# Mutating a nanobody against a pentatricopeptide repeat protein

The target is a pentatricopeptide repeat-containing protein from asterids, possibly a single domain of it: MVRNGFLPDVKNCNRILRLLRDRDLVGKAREVYEMMGPFGIKPTIVTYNTMLDSFCKEGNVQQALDLLLEMQRRGCHPNDVTFNVLINGLSKKGDFEEAKELIGIW

The starting nanobody, numbered sequentially along its chain, is: QVQLQESGGGLVQPGGSLRLSCAASGLTSGFYKMSWYRQAPGKERELVATTYSSGSNTQYADSVKGRFTISRDNAKNTVSLQMNSLKPEDTAVYYCNLSLFLRRSVEDYWGQGTQVTVSS

This is the structural model for those sequences.
Amino acid sequence: MVRNGFLPDVKNCNRILRLLRDRDLVGKAREVYEMMGPFGIKPTIVTYNTMLDSFCKEGNVQQALDLLLEMQRRGCHPNDVTFNVLINGLSKKGDFEEAKELIGIW
Amino acid sequence: QVQLQESGGGLVQPGGSLRLSCAASGLTSGFYKMSWYRQAPGKERELVATTYSSGSNTQYADSVKGRFTISRDNAKNTVSLQMNSLKPEDTAVYYCNLSLFLRRSVEDYWGQGTQVTVSS
Repeated sequence: MVRNGFLPDVKNCNRILRLLRDRDLVGKAREVYEMMGPFGIKPTIVTYNTMLDSFCKEGNVQQALDLLLEMQRRGCHPNDVTFNVLINGLSKKGDFEEAKELIGIW
Repeated sequence: QVQLQESGGGLVQPGGSLRLSCAASGLTSGFYKMSWYRQAPGKERELVATTYSSGSNTQYADSVKGRFTISRDNAKNTVSLQMNSLKPEDTAVYYCNLSLFLRRSVEDYWGQGTQVTVSS
């Protein structure tokens, strides 16, 4: 049954993404995220918020902002968690002007 | 309505320089990404350089790193692309793009493009 125990759905992907985030394995987390499309697994708000948090923890706010653009183009609307993660990430990196502008659309 | 106006294209010899400008009109305050794209004949459009509304968080295509510099003037809502050490493979139509983030959507705006030709 090991073959049938691979993650076929978004809940399993999100759990793995959270584990990889907590281990600071952003490269592995990106690989899992990128494989979701080919396996027909549609990202959810939890998927995006977890990946955004991983990018922000690594200090890669540029990739986080690019992911915000991608999620909106795919019809997944940001929520309060999304904005909090991004604003915290921008602030920790010292991007206070960008954080202010992002707050302005919240 | 946001409108983008590009300028600065032209013909230049290899090793030369050009400066492109893109002015945004009709833009109120907000959070947005400004980018330069280019499209050579027979090729797909590719991202060249990007910056966010504060002028921070810039990125460049590997093929232009160290030669091109994106910059913006917040007071004028203008983004520029300084192109140095130009090569024939930089020949393309260069397009300005603005992606305006709204709470529940993104609005994309494009300029008409400006031709850059690098030829001896």

All structures and effects described here are computed predictions, not measurements.

1. Next to the starting design, the Leu102Arg variant is predicted to bind the target better. In the binder's CDR3, Leu102 only grazes the target's Gln72 and Ile105, whereas Arg102 hydrogen bonds to Gln72 through its backbone. The binder's Phe31, Lys33 and Tyr52 also settle against target Leu68 or Leu69, while some contacts with target Glu98 and Glu101 disappear. The gain probably reflects this better seating more than the new charge. This design becomes the baseline.

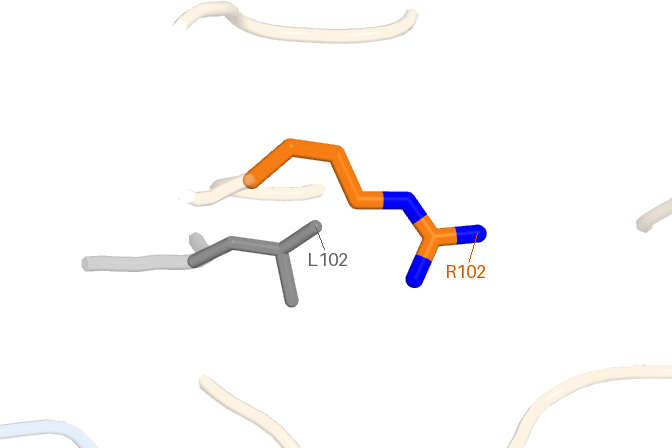
Leu102Arg, with the old side chain in gray and the new in orange; target residues, blue in the close-ups, are too distant to appear here. Only one of the repeated predictions is pictured each time, with dashes for its possible hydrogen bonds; the text follows the consensus of the predictions, so the two can differ.

2. The Arg103Ser variant shows improved predicted binding. This CDR3 position hydrogen bonds to the target's Gln72 through its backbone both before and after the mutation, so the long, charged side chain is not needed for that bond. The contacts do not explain why serine does better. Arg103Ser joins Leu102Arg in the baseline.

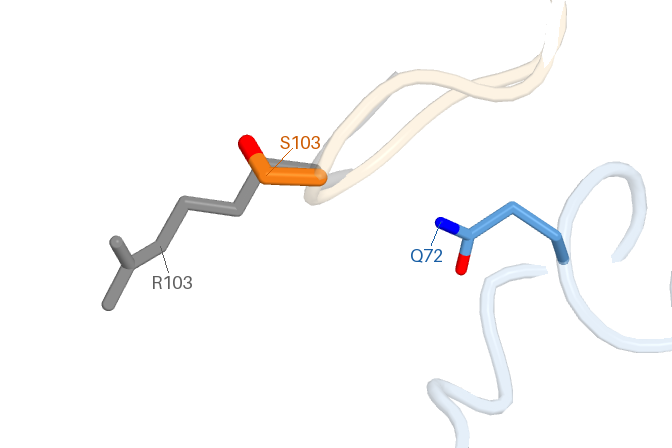
Arg103Ser beside the target's Gln72.

3. Phe101Pro is predicted to be highly unfavorable for binding. The CDR3 phenylalanine lies against the target's Leu68, Leu69, Gln72, Pro78 and Ile105, a mostly nonpolar patch well suited to a broad aromatic ring. Proline reaches only Leu69 and Ile105, and the binder's Ser103 loses its backbone bond to Gln72. Proline likely leaves the patch underfilled, and its constrained backbone may also distort the loop. The baseline keeps Phe101.

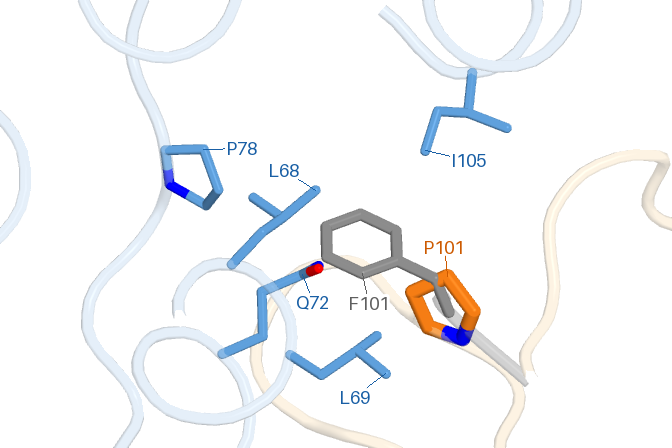
Phe101Pro with the target's Leu68, Leu69, Gln72, Pro78 and Ile105.

4. Predicted binding strength for the Tyr52Arg variant is far lower than for the baseline. Tyr52, in CDR2, rests against the target's Gln62, Leu65 and Leu69 and hydrogen bonds to both the side chain and backbone of Asp66. With arginine, the model cannot place the binder reliably, so there are no new contacts to interpret. A flexible, charged chain is plausibly a poor substitute for a ring that combines nonpolar contact with a well-placed hydroxyl. Tyr52 stays.

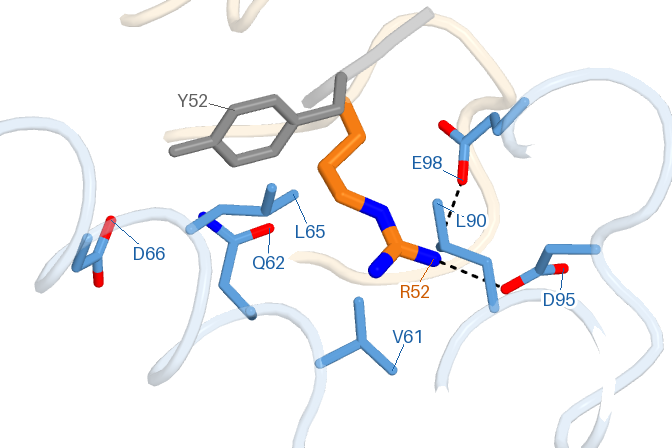
Tyr52Arg among target residues including Gln62, Leu65, Asp66 and Glu98.

5. Compared with the baseline, the Tyr52Leu variant is expected to bind much worse. Leucine still touches the target's Leu65 and reaches Glu98, but it gives up Gln62, Leu69 and the hydrogen bonds to Asp66. The binder's Phe31 and Lys33 lose target Leu68 and Leu69, and new contacts from its Asn57 do not compensate. Taken with the arginine result, this suggests that the site needs tyrosine's shape and hydroxyl, and that nonpolar character alone is insufficient. The mutation is dropped.

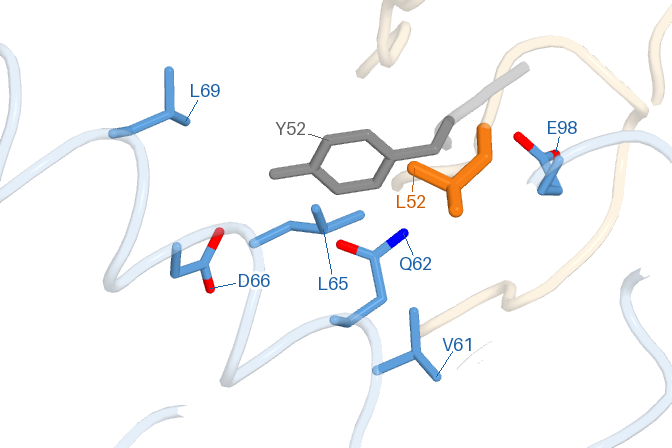
Tyr52Leu with nearby target residues, including Gln62, Leu65, Asp66 and Leu69.

6. The Ser105Gln variant shows essentially unchanged predicted binding. Serine at this CDR3 position only brushes the target's Gln72, and glutamine does the same despite its greater reach. The position seems peripheral enough to accept a longer polar side chain without making use of it. The baseline retains Ser105.

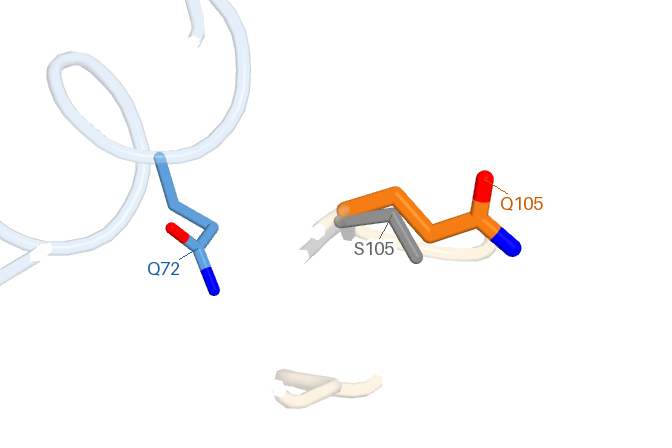
Ser105Gln near the target's Gln72.

7. Gly30Leu is strongly unfavorable for binding in the prediction. Gly30, in CDR1, makes only glancing contact with the target's Glu101 and Ile105, and leucine finds no consistent contact at all. Elsewhere, the binder's Tyr52 loses target Leu69, and its Phe101 loses Gln72 and Pro78. Glycine may permit a loop shape, or a close approach, that a bulky side chain disturbs. Gly30 is kept.

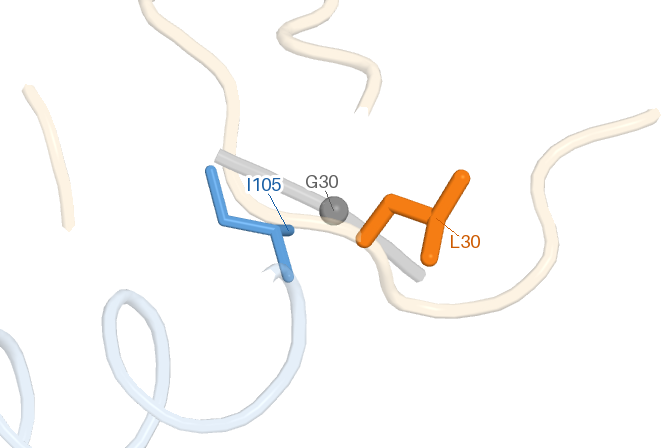
Gly30Leu beside the target's Ile105.

8. Computed binding strength for the Arg102Thr variant is about level with the baseline. Threonine preserves the backbone hydrogen bond to the target's Gln72, which supports the idea that arginine's charge matters little here. The binder's Arg104 loses its hydrogen bond and close contact with target His77 at no evident cost, so that pairing may be dispensable. With nothing gained, Arg102 remains.

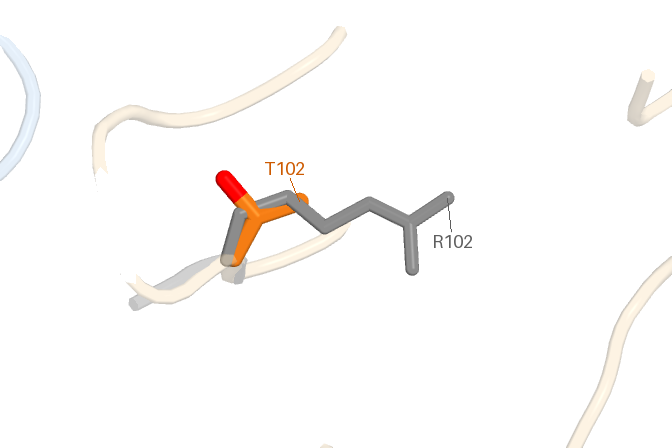
Arg102Thr, with no target residue near enough to be drawn.

9. Set against the baseline, the Gln59His variant is predicted to bind about equally well. Both side chains lean on the target's Gln62 from CDR2, so a polar ring appears to serve as well as an amide. The binder's Asn57 gains a hydrogen bond to target Glu98 while its Tyr52 loses touch with Gln62, with little net effect. The baseline keeps Gln59.

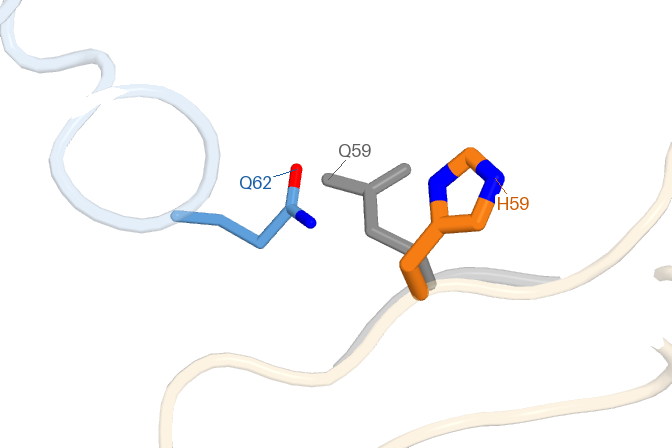
Gln59His next to the target's Gln62.

10. The Gly30Tyr variant shows reduced predicted binding. Where glycine skims the target's Glu101 and Ile105, tyrosine skims only Glu101, so the large ring adds no useful contact. The contacts say little about the cause. The penalty is milder than with leucine, but again fits a CDR1 position that prefers no side chain. The mutation is not carried forward.

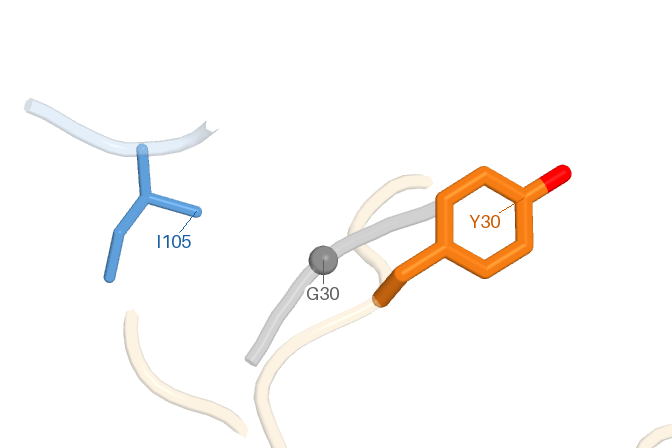
Gly30Tyr near the target's Ile105.

11. Val106Glu is predicted to be very unfavorable for binding. The CDR3 valine nestles against the target's Leu69, Gln72 and Arg73. Glutamate forms a salt bridge with Arg73 but abandons Leu69 and Gln72. In CDR2, Tyr52 loses target Gln62 and its bond to the Asp66 backbone, and Ser53 loses its bond to Glu98. The binder's Asp108 already pairs with Arg73 in the baseline, so another acid probably adds too little to repay the lost nonpolar contact. Val106 stays.

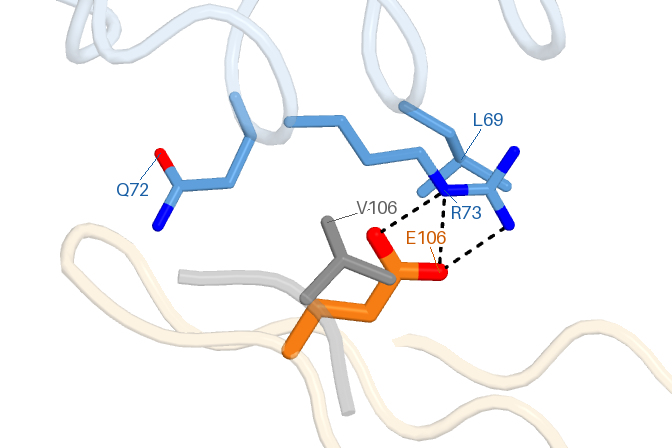
Val106Glu with the target's Leu69, Gln72 and Arg73.

12. Modelled binding strength for the Asp108Asn variant falls far below the baseline. Aspartate in CDR3 makes a salt bridge with the target's Arg73, whereas asparagine, similar in size but uncharged, hardly meets it. The binder's Phe31 and Lys33 also slip off target Leu68 and Leu69, and Tyr52 loses its bond to the Asp66 backbone. Because the mutation changes shape so little, the negative charge is the likely requirement. Asp108 is retained.

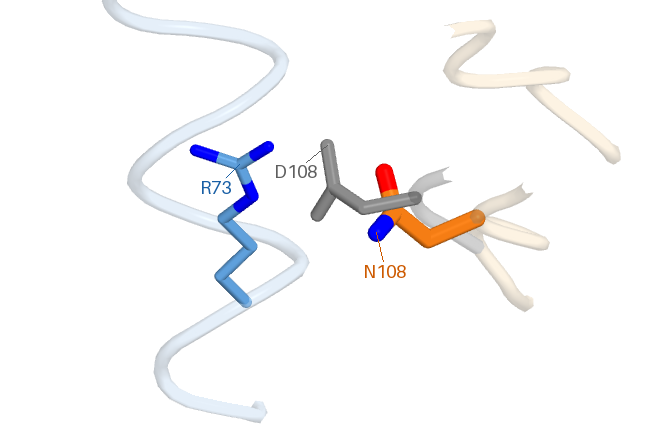
Asp108Asn beside the target's Arg73.

13. Relative to the baseline, the Ser54Ala variant is expected to bind about as well. Ser54, in CDR2, sits against the target's Glu97 and Glu98 and hydrogen bonds to Glu98. Alanine keeps the close fit without the bond, suggesting that the hydroxyl contributes little. An exposed hydrogen bond often earns little because water can satisfy the same groups. The baseline is unchanged.

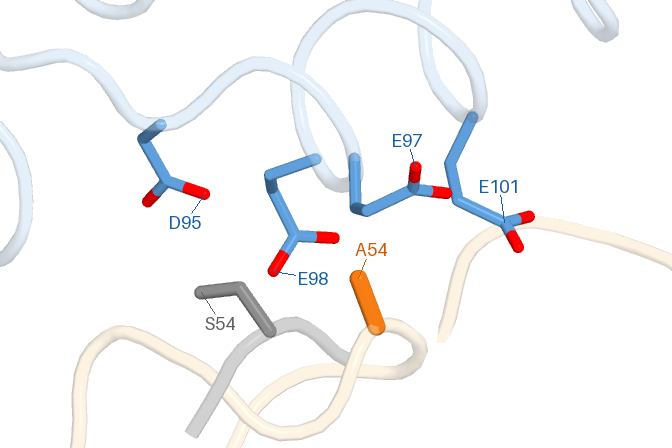
Ser54Ala with the target's Asp95, Glu97, Glu98 and Glu101.

14. The Gly30Arg variant shows sharply reduced predicted binding. Unlike glycine, arginine makes firm contact and a salt bridge with the target's Glu101. However, the neighboring binder residue Phe31 loses target Leu65 and Leu68, and Lys33 loses Leu69, while new CDR3 contacts fail to make up the difference. Leucine, tyrosine and arginine all fare worse than glycine despite their different chemistry, which points to bulk or backbone geometry as the problem. Gly30 remains.

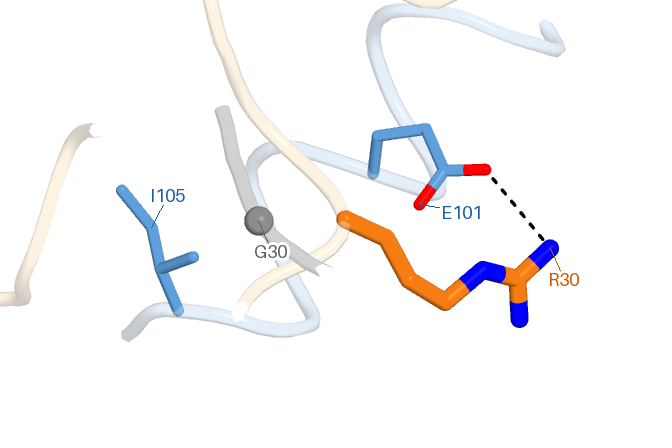
Gly30Arg with the target's Glu101 and Ile105.

15. Ser54Asn is computed to be highly unfavorable for binding. Serine's snug fit against the target's Glu97 and Glu98, and its bond to Glu98, give way to faint contact with those residues and Glu101. The binder's Phe31 and Lys33 lose target Leu68 and Leu69, and Tyr52 loses its bond to the Asp66 backbone. Since alanine is tolerated without a hydrogen bond, asparagine's larger size is the more likely cause. Ser54 is kept.

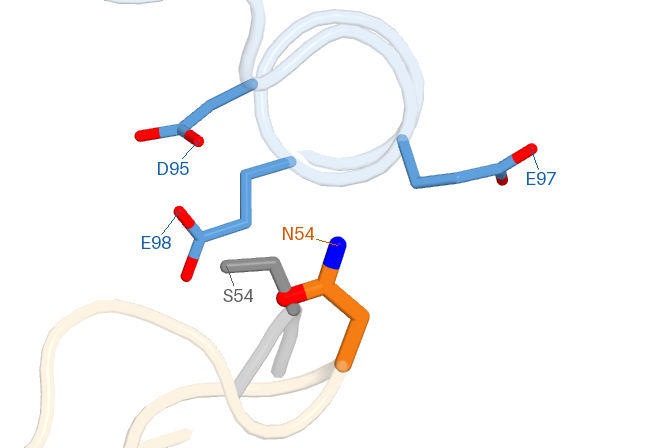
Ser54Asn with the target's Asp95, Glu97 and Glu98.

16. Predicted binding strength for the Arg102Gly variant is much lower than for the baseline. Glycine loses the backbone hydrogen bond to the target's Gln72 and only brushes Gln72 and Ile105. The binder's Phe31, Lys33 and Tyr52 lose target Leu68, Leu69 and Gln62, respectively. Arginine and threonine both support the backbone bond, whereas leucine and glycine do not, so the side chain probably acts by influencing the loop's shape, which glycine may leave too flexible. The baseline keeps Arg102.

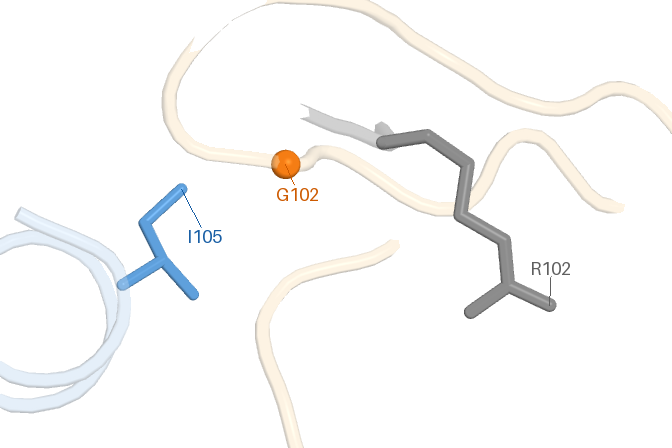
Arg102Gly near the target's Ile105.

The best design overall is design 2, which carries Leu102Arg and Arg103Ser. It has a confidently modelled interface and is predicted to bind far better than the starting nanobody.

Its sequence is: QVQLQESGGGLVQPGGSLRLSCAASGLTSGFYKMSWYRQAPGKERELVATTYSSGSNTQYADSVKGRFTISRDNAKNTVSLQMNSLKPEDTAVYYCNLSLFRSRSVEDYWGQGTQVTVSS

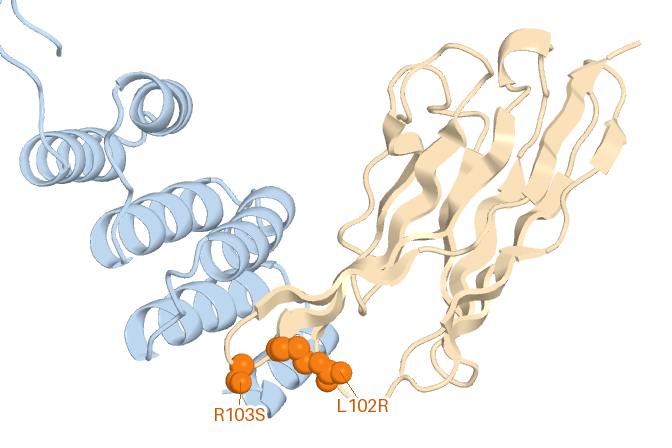
The final complex, with the target in pale blue, the binder in pale orange and the side chains changed by Leu102Arg and Arg103Ser as orange spheres.

The predictions favor a binder that covers the target's nonpolar helical surface at Leu65, Leu68, Leu69 and Ile105 and satisfies the polar residues around it. On the binder, that means a large aromatic ring at position 101, a compact nonpolar side chain at 106, and tyrosine at 52 to touch the leucines while bonding to target Asp66. Position 108 needs a negative charge facing target Arg73. The binder's Phe31 and Lys33, the latter salt-bridged to Asp66, are not mutated here, but their contacts with Leu68 and Leu69 vanish in many of the poorest designs and look worth preserving.

Around this core, the predictions favor a CDR3 backbone that hydrogen bonds to target Gln72, with arginine or threonine at binder position 102 and serine at 103. They also favor glycine at 30 and a small residue, serine or alanine, at 54. Positions 59 and 105 accept the polar replacements tried, without benefit.

The changes to avoid in the binder are bulk at 30 or 54, proline at 101, glycine at 102, arginine or leucine at 52, and loss of the charge at 108. A new salt bridge is also a poor trade in these models when it costs contact with the target's leucines, as both Val106Glu and Gly30Arg show.